# Designing a minibinder against RuvC

This site on the crossover junction endodeoxyribonuclease RuvC, from a SAR202 cluster bacterium, posed a problem of mixed chemistry. Helical leucines, valine and methionine lay among charged side chains and exposed backbone, so a binder had to cover nonpolar surface without stranding polar groups.

Target sequence: MTQRVLGIDPGTLHLGYGLLEVDNWEGRYVTAGVLNAKKSLSLGERLHVIHAELLQLVESLHPDVIAVEEPFVPVQGAARGGPKANVRSAIAVGQAQAVALIAAAHYSLPVFRYAPSQVKSAVSGYGQSNKDQVATMVGLLLGLANPPEPADASDALAVALCYVQQERLKSLTGT

Starting 63-residue minibinder: SNEELKERAKRLARAFVEEQRAKGLVEEATIAQLRAYVKSQGGDYTEDELNLFDWFFILYKAE

Structure prediction before any mutation:
């Protein structure tokens, strides 16, 4: 049975998307890209643009499920300056994720959410990872001649691949 | 090519998993044992390429 899985890497300026066609638990690359909102727009305007474009994308791509990366909120130590920037970034990701959830609900699509560590472990294994490693692994896993670009598109495909692995494991273990 | 490497990773990961399953050892099979098997079959792989073998091992082990 073939399933179309749309992966989302949320952002208020750049929202990555990637579509896999999954047959016999193997993902095949269909398309990937980035939805962009102008930095000059207010947050509300950016979210509005991303939502409208995501609705159009879902309408045209006909996914069966949506997989979304969750925002990461770092546990604050005694660090200075950095925690506030990390919290603002996590909030922006969460706002964009909410837009993706609303778009999925509009089309009555199931949504699966994955922590960044789950996505990285699925495609890169345990250990060090960066954007270059994620793009490289997505290319290898999908048998592509070149790593998908831009990095946001590869990150979104990694979310979709994480869904495939996690759902495969659940279906076979009865959980 | 990446497509050829992917097909090799699928083939070797499946062969290793099926061997372990036949011995009743699939539950204990580890990534380290998979990677040792892969190296015994020839070839020289980067860490990213070994992660590709790990990916298919995880999927096939769960079958």
């Amino acid at each position: 049975m073939t399933q179309r899985v749309l992966g989302i890497d949320p952002g208020t300026l750049h929202l990555g998307y990637g579509l896999l066609e999954v047959d016999n638990w193997e993902g095949r690359y269909v398309t990937a890209g980035v939805l962009n909102a102008k930095k000059s727009l207010s947050l509300g305007e950016r979210l509005h643009v991303i939502h409208a474009e995501l609705l159009q994308l879902v309408e045209s791509l006909h996914p069966d499920v949506i997989a979304v990366e969750e925002p990461f909120v770092p546990v604050q130590g005694a660090a200075r300056g950095g925690p506030k920037a990390n919290v603002r970034s996590a909030i922006a990701v969460g706002q964009a994720q909410a837009v993706a959830l609303i778009a999925a609900a509009h089309y009555s699509l199931p949504v699966f959410r994955y922590a960044p560590s789950q996505v990285k472990s699925a495609v890169s294994g345990y250990g060090q990872s960066n954007k270059d490693q994620v793009a490289t692994m997505v290319g290898l896993l999908l048998g592509l001649a070149n790593p998908p670009e831009p990095a946001d598109a590869s990150d979104a495909l990694a979310v979709a691949l994480c869904y495939v692995q996690q759902e495969r494991l659940k279906s076979l273990t009865g959980t | 090519s990446n497509e050829e490497l992917k097909e090799r990773a699928k083939r070797l990961a499946r062969a290793f998993v099926e061997e372990q399953r036949a011995k009743g050892l699939v539950e204990e099979a580890t990534i380290a044992q998979l990677r040792a098997y892969v190296k015994s079959q020839g070839g020289d792989y980067t860490e990213d390429e070994l992660n590709l073998f790990d990916w298919f091992f995880i999927l096939y082990k769960a079958e």

All structures and binding effects here were computed, and only experiments could confirm them. Each design was compared with the parent sequence, meaning the best one at that point.

## Glutamate 3 to alanine

Changing binder glutamate 3 to alanine left computed binding about the same. Both side chains, in helix 1, only grazed target Gly143, suggesting that the carboxylate contributed little. The parent sequence was kept.

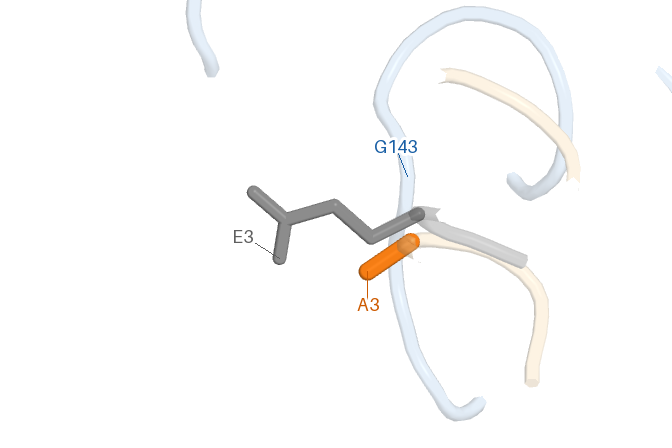
Glutamate 3 to alanine near target Gly143, with the old side chain gray, the new one orange and the target blue. Dashes in these pictures mark polar contacts in a single prediction; a bond that most other predictions lack is treated as absent in the text.

## Lysine 6 to tryptophan, alanine 62 to tyrosine

Together, lysine 6 to tryptophan and alanine 62 to tyrosine were computed to be strongly unfavorable. Binder Lys6 had formed a salt bridge with target Glu26 and a hydrogen bond to the Leu141 backbone, while Ala62 in helix 3 rested on target Leu172. The variant could not be placed reliably, and either lost charge or added bulk may have been responsible.

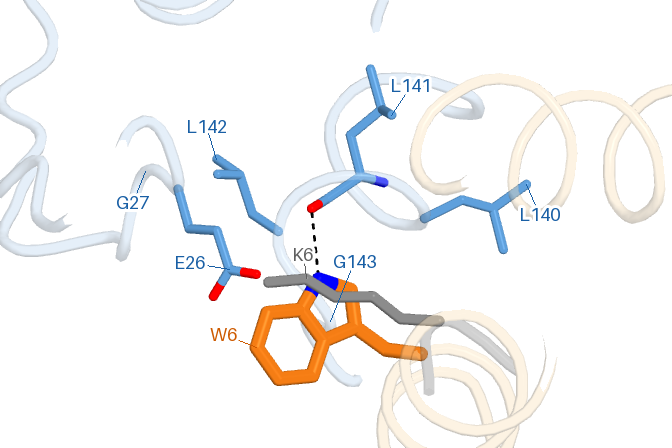
Lysine 6 to tryptophan beside target Glu26 and Leu141.

## Aspartate 48 to methionine

Aspartate 48 to methionine performed about as well as the parent sequence in silico and was not retained. In helix 3, Asp48 had hydrogen-bonded to target Gln133 and lain against Thr136 and Met137. Methionine lost the bond but packed against those same residues, perhaps an even trade.

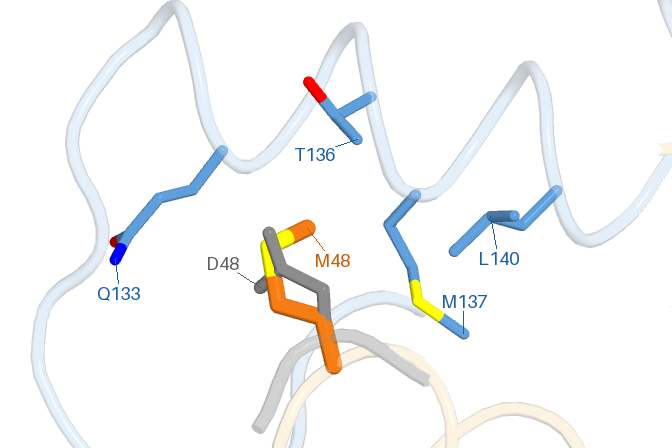
Aspartate 48 to methionine with target Gln133, Thr136 and Met137.

## Aspartate 48 to tryptophan

With aspartate 48 to tryptophan, computed binding went down sharply. The ring still met target Thr136 and Met137, but the Gln133 hydrogen bond disappeared. Since methionine had shed that bond without penalty, tryptophan's rigid bulk was the likelier problem.

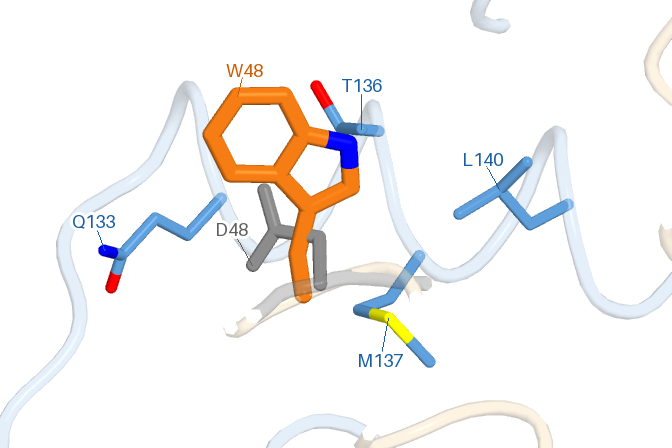
Aspartate 48 to tryptophan with target Gln133, Thr136 and Met137.

## Asparagine 2 to methionine

Asparagine 2 to methionine underperformed by a wide margin in silico. This helix 1 position stayed against target Leu140 and Gly143 but lost its hydrogen bond to the Leu144 backbone, where a thioether probably could not replace an amide. Binder Asp48 also lost its bond to target Gln133.

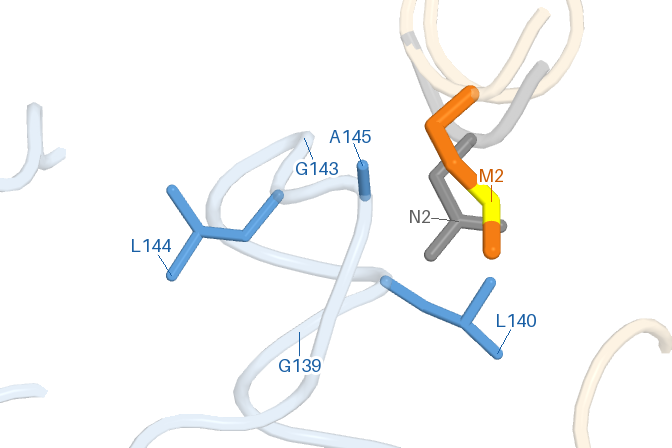
Asparagine 2 to methionine near target Leu140, Gly143 and Leu144.

## Lysine 6 to arginine, leucine 59 to glutamine

Lysine 6 to arginine with leucine 59 to glutamine was computed to be favorable, and both entered the parent sequence. Arg6 preserved the salt bridge to target Glu26 and leaned on Leu142. In helix 3, Leu59 had packed against target Gln165 and Arg168, whereas Gln59 hydrogen-bonded to Arg168 through its own backbone.

Binder Trp55 gained a bond to the target's Ala122 backbone, although binder Asp48 and Asn51 lost theirs to target Gln133 and Ser124. Retained charge at 6 and greater polarity at 59 plausibly suited their neighbors, but neither mutation was tested alone.

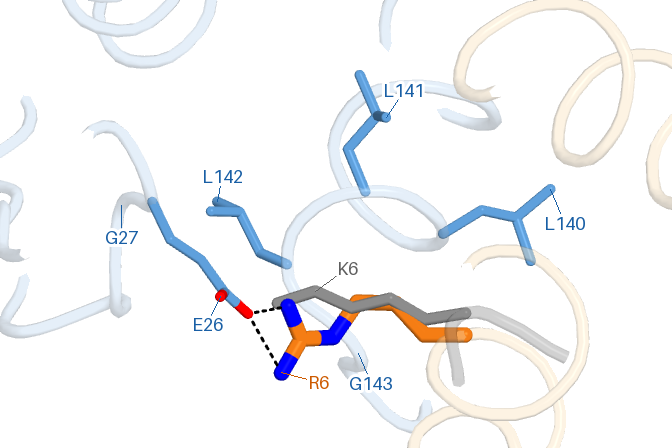
Lysine 6 to arginine beside target Glu26 and Leu142.

## Glutamate 3 to alanine, revisited

In the new parent sequence, glutamate 3 to alanine was again neutral in silico and was left out. Contact with target Gly143 thinned to a graze, apparently at little cost.

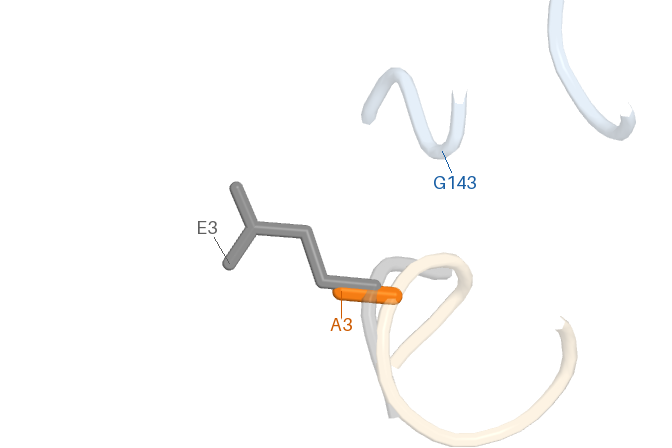
Glutamate 3 to alanine next to target Gly143.

## Tryptophan 55 to valine, phenylalanine 56 to histidine

Combining tryptophan 55 to valine with phenylalanine 56 to histidine sent computed binding far down. In helix 3, Trp55 had covered target Val123 and Leu141 while bonding to the Ala122 backbone, and Phe56 had brushed Leu141. No dependable binding arrangement emerged. Valine lacks both the indole's surface and its hydrogen-bond donor, though either mutation could have done the damage.

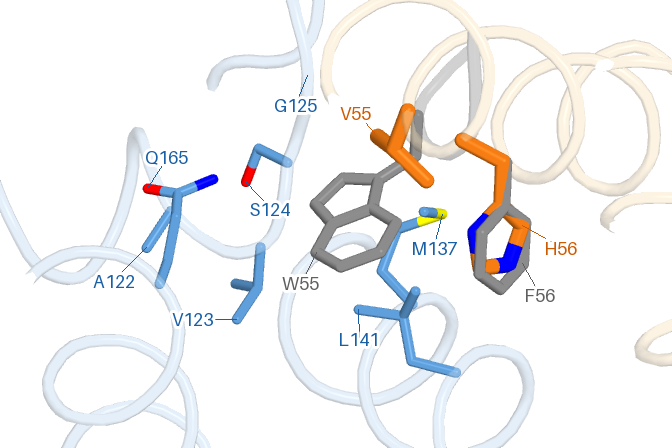
Tryptophan 55 to valine and phenylalanine 56 to histidine, overlaid on the parent's pose near target Ala122, Val123 and Leu141.

## Asparagine 2 to leucine

Asparagine 2 to leucine was computed to be highly unfavorable. Leucine touched target Gly143, Leu144 and Ala145 but gave up the Leu144 backbone bond. Because the two side chains are similar in size, the result pointed to polarity.

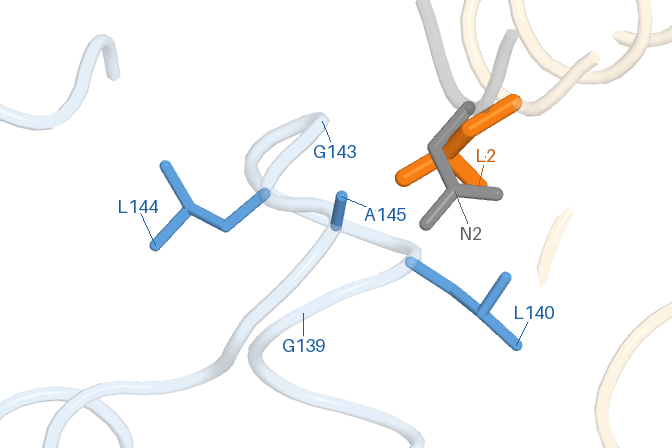
Asparagine 2 to leucine near target Gly143, Leu144 and Ala145.

## Leucine 5 to phenylalanine, arginine 6 to asparagine

The design carrying leucine 5 to phenylalanine and arginine 6 to asparagine greatly underperformed in silico. In helix 1, Leu5 had skimmed target Leu140, and Arg6 had paired with target Glu26. The variant's placement was uncertain. A short, neutral asparagine could not supply that salt bridge, but the added ring may also have interfered.

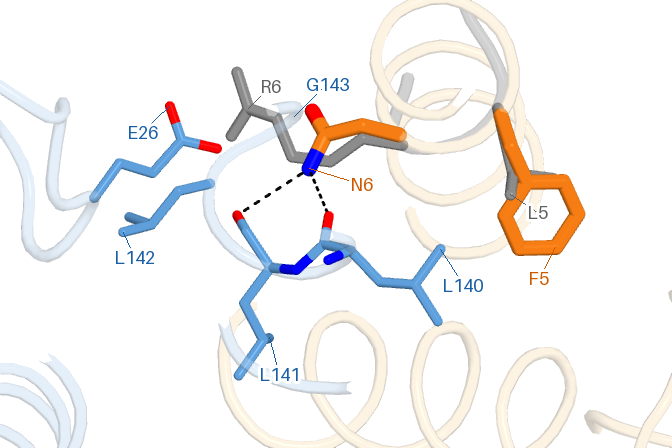
Leucine 5 to phenylalanine and arginine 6 to asparagine with target Glu26, Leu140 and Leu142.

## Isoleucine 31 to tryptophan

Isoleucine 31 to tryptophan lowered computed binding. This helix 2 position made only glancing contact with target Tyr126 before and after, so the contacts did not explain the decline.

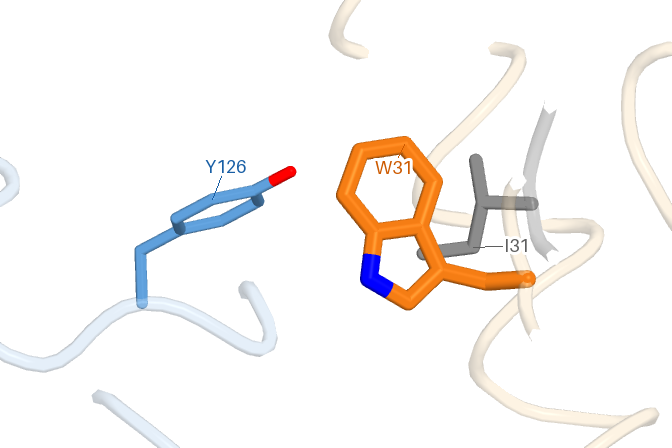
Isoleucine 31 to tryptophan beside target Tyr126.

## Lysine 10 to arginine, glutamate 63 to methionine

Pairing lysine 10 to arginine with glutamate 63 to methionine was computed to be very unfavorable. Arg10 in helix 1 kept the salt bridge to target Glu26. At the binder's tail, Met63 settled on target Leu172, abandoning glutamate's salt bridge with Arg168. That lost charge pair seemed the likelier cause, although it was not isolated.

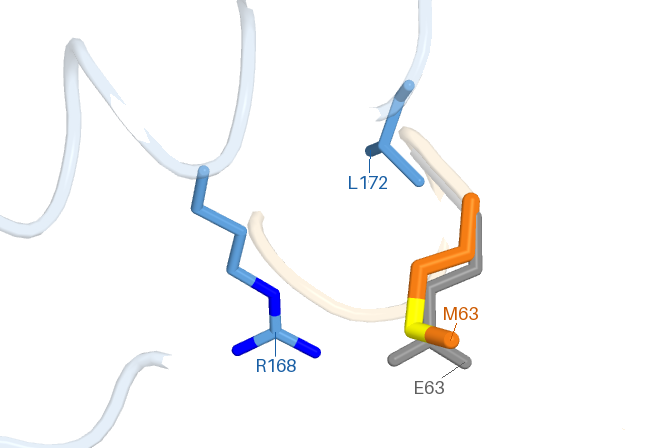
Glutamate 63 to methionine with target Arg168 and Leu172.

## Asparagine 2 to glutamine

Asparagine 2 to glutamine underperformed in silico. Glutamine remained against target Gly143 and Leu144 but missed the backbone bond, suggesting that an extra methylene misplaced the amide. Binder Asp48 regained its bond to target Gln133 without rescuing the design.

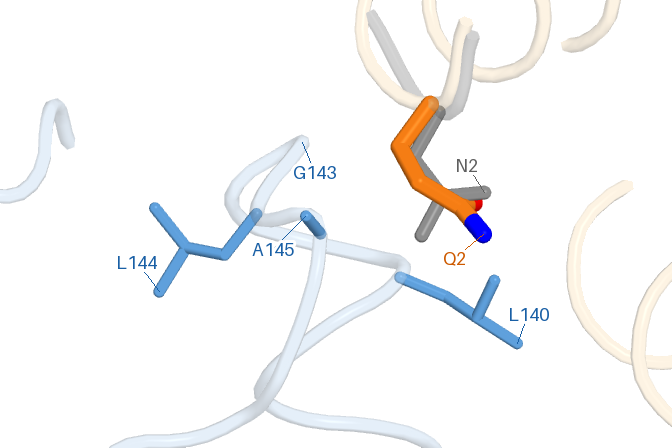
Asparagine 2 to glutamine near target Gly143 and Leu144.

## Alanine 62 to isoleucine

Alanine 62 to isoleucine outperformed the parent sequence in silico and was carried forward. Alanine had lightly touched target Leu169 and Leu172, and isoleucine also brushed Arg168. A larger aliphatic group may have suited these leucines, though such faint contacts were thin evidence.

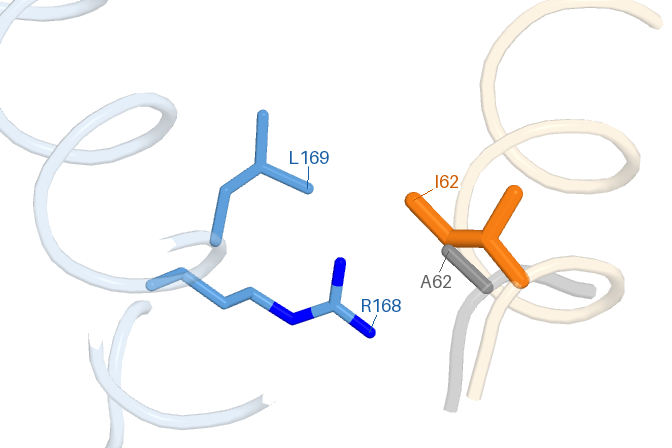
Alanine 62 to isoleucine beside target Arg168 and Leu169.

## Isoleucine 58 to valine, isoleucine 62 to phenylalanine

After isoleucine 58 to valine and isoleucine 62 to phenylalanine, computed binding dropped steeply. Position 58 in helix 3 still met target Tyr126, but Phe62 grazed only Leu172, and binder Glu63 stopped packing against target Arg168. The ring may have fitted poorly, although the shorter valine could have contributed.

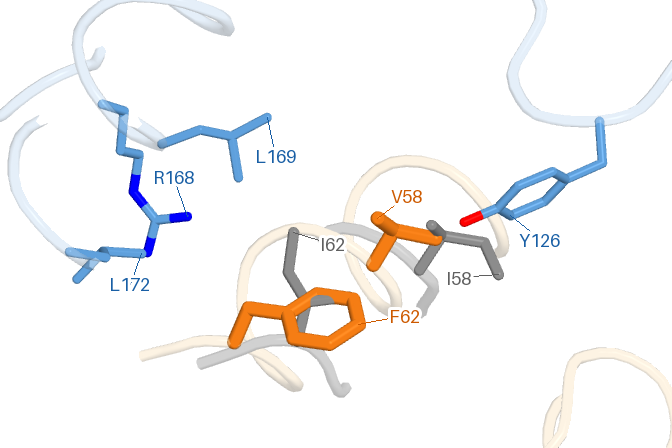
Isoleucine 58 to valine and isoleucine 62 to phenylalanine with target Tyr126, Arg168, Leu169 and Leu172.

## Phenylalanine 56 to threonine

Phenylalanine 56 to threonine was computed to be severely unfavorable, leaving no trustworthy model of the complex. Phe56 had scarcely reached target Leu141, too little contact to explain this. Its ring may instead have supported the binder's own fold.

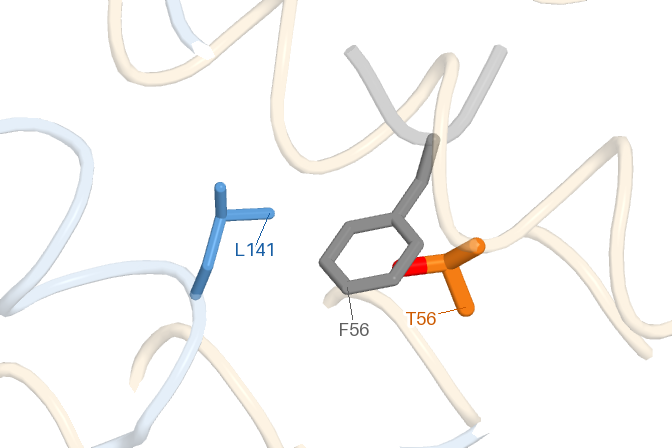
Phenylalanine 56 to threonine near target Leu141.

## Asparagine 2 to tryptophan

With asparagine 2 to tryptophan, computed binding went down. The indole spread over target Thr136, Gly139, Leu140, Leu144, Asn146 and Pro147, yet the Leu144 backbone bond was gone. Broader coverage apparently did not repay that loss.

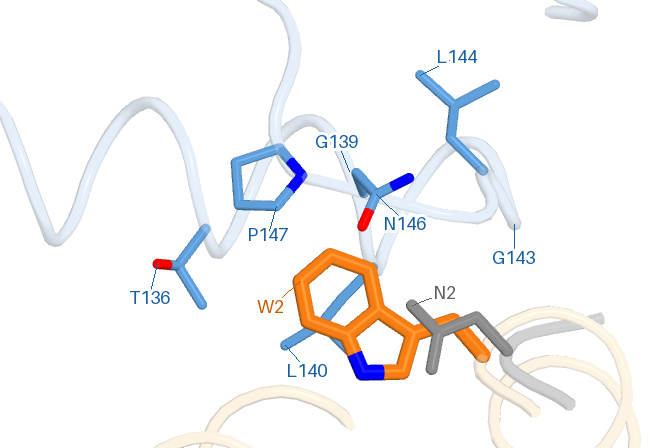
Asparagine 2 to tryptophan among target Thr136, Leu140, Leu144 and Pro147.

## Leucine 52 to isoleucine, tryptophan 55 to tyrosine

Leucine 52 to isoleucine plus tryptophan 55 to tyrosine underperformed heavily in silico. Ile52 in helix 3 kept target Leu140 and Leu141 and added Met137. Tyr55 touched target Ala122 and Leu141 but lost the Ala122 backbone bond and the packing against Val123 and Met137. Binder Gln59 also stopped bonding to target Arg168. These losses implicated tyrosine without clearing isoleucine.

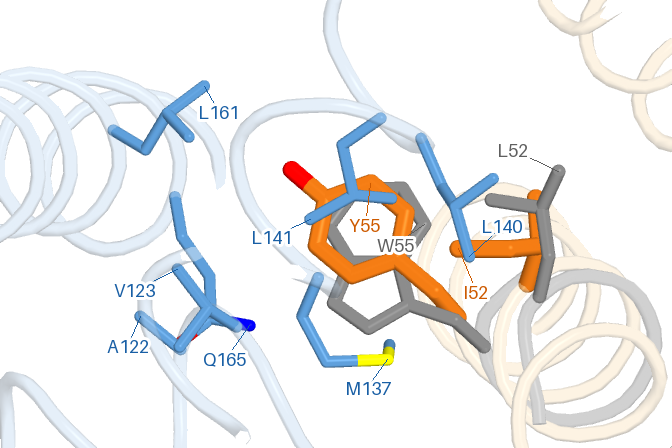
Leucine 52 to isoleucine and tryptophan 55 to tyrosine with target Ala122, Val123, Met137, Leu140 and Leu141.

## Glutamate 49 to glutamine

With glutamate 49 to glutamine, computed binding went up, and the mutation was kept. It removed a negative charge from helix 3, but both residues only skirted target Leu140, so the contacts left the gain unexplained.

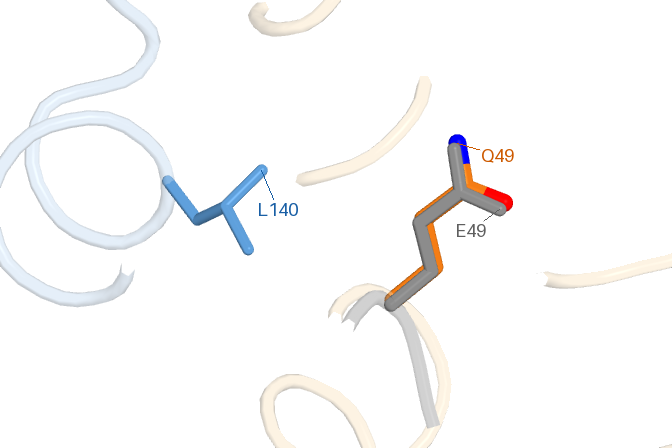
Glutamate 49 to glutamine beside target Leu140.

## The resulting design and what the predictions favored

The best design combined lysine 6 to arginine, glutamate 49 to glutamine, leucine 59 to glutamine and alanine 62 to isoleucine. It far outperformed the starting sequence in silico, with a confidently predicted interface.

Final sequence: SNEELRERAKRLARAFVEEQRAKGLVEEATIAQLRAYVKSQGGDYTEDQLNLFDWFFIQYKIE

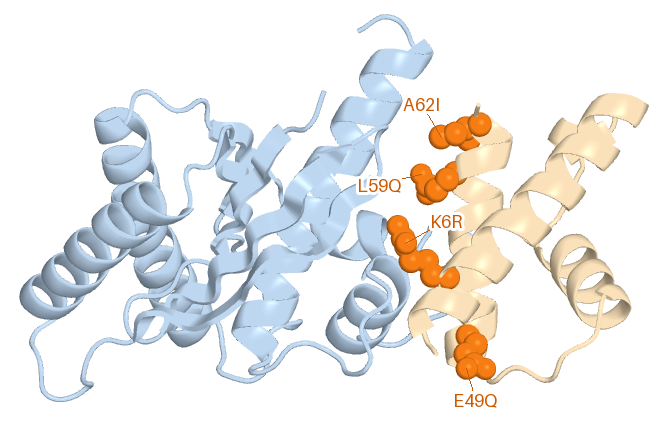
The final complex, with the target pale blue, the binder pale orange and the mutated side chains as orange spheres.

The predictions favored a nonpolar center, with binder Leu52 against target Leu140 and Leu141, and binder Trp55 covering target Val123, Met137 and Leu141 while bonding to the Ala122 backbone. Around it, they favored precise polar partners: binder Asn2 for the target's Leu144 backbone, positive residues at 6 and 10 for target Glu26, and Gln59 and Glu63 for target Arg168. Isoleucine was preferred at binder position 62, where it finally lay against target Leu169 and Leu172, as was glutamine at 49.

Binder positions 3 and 48 tolerated alanine and methionine, respectively. The predictions argued against replacing Asn2, even with glutamine, and against treating Phe56 as expendable because it hardly met the target. Every design that introduced a new aromatic side chain underperformed in silico, though often alongside another mutation, so matched charges and well-placed hydrogen bonds appeared more valuable here than added bulk.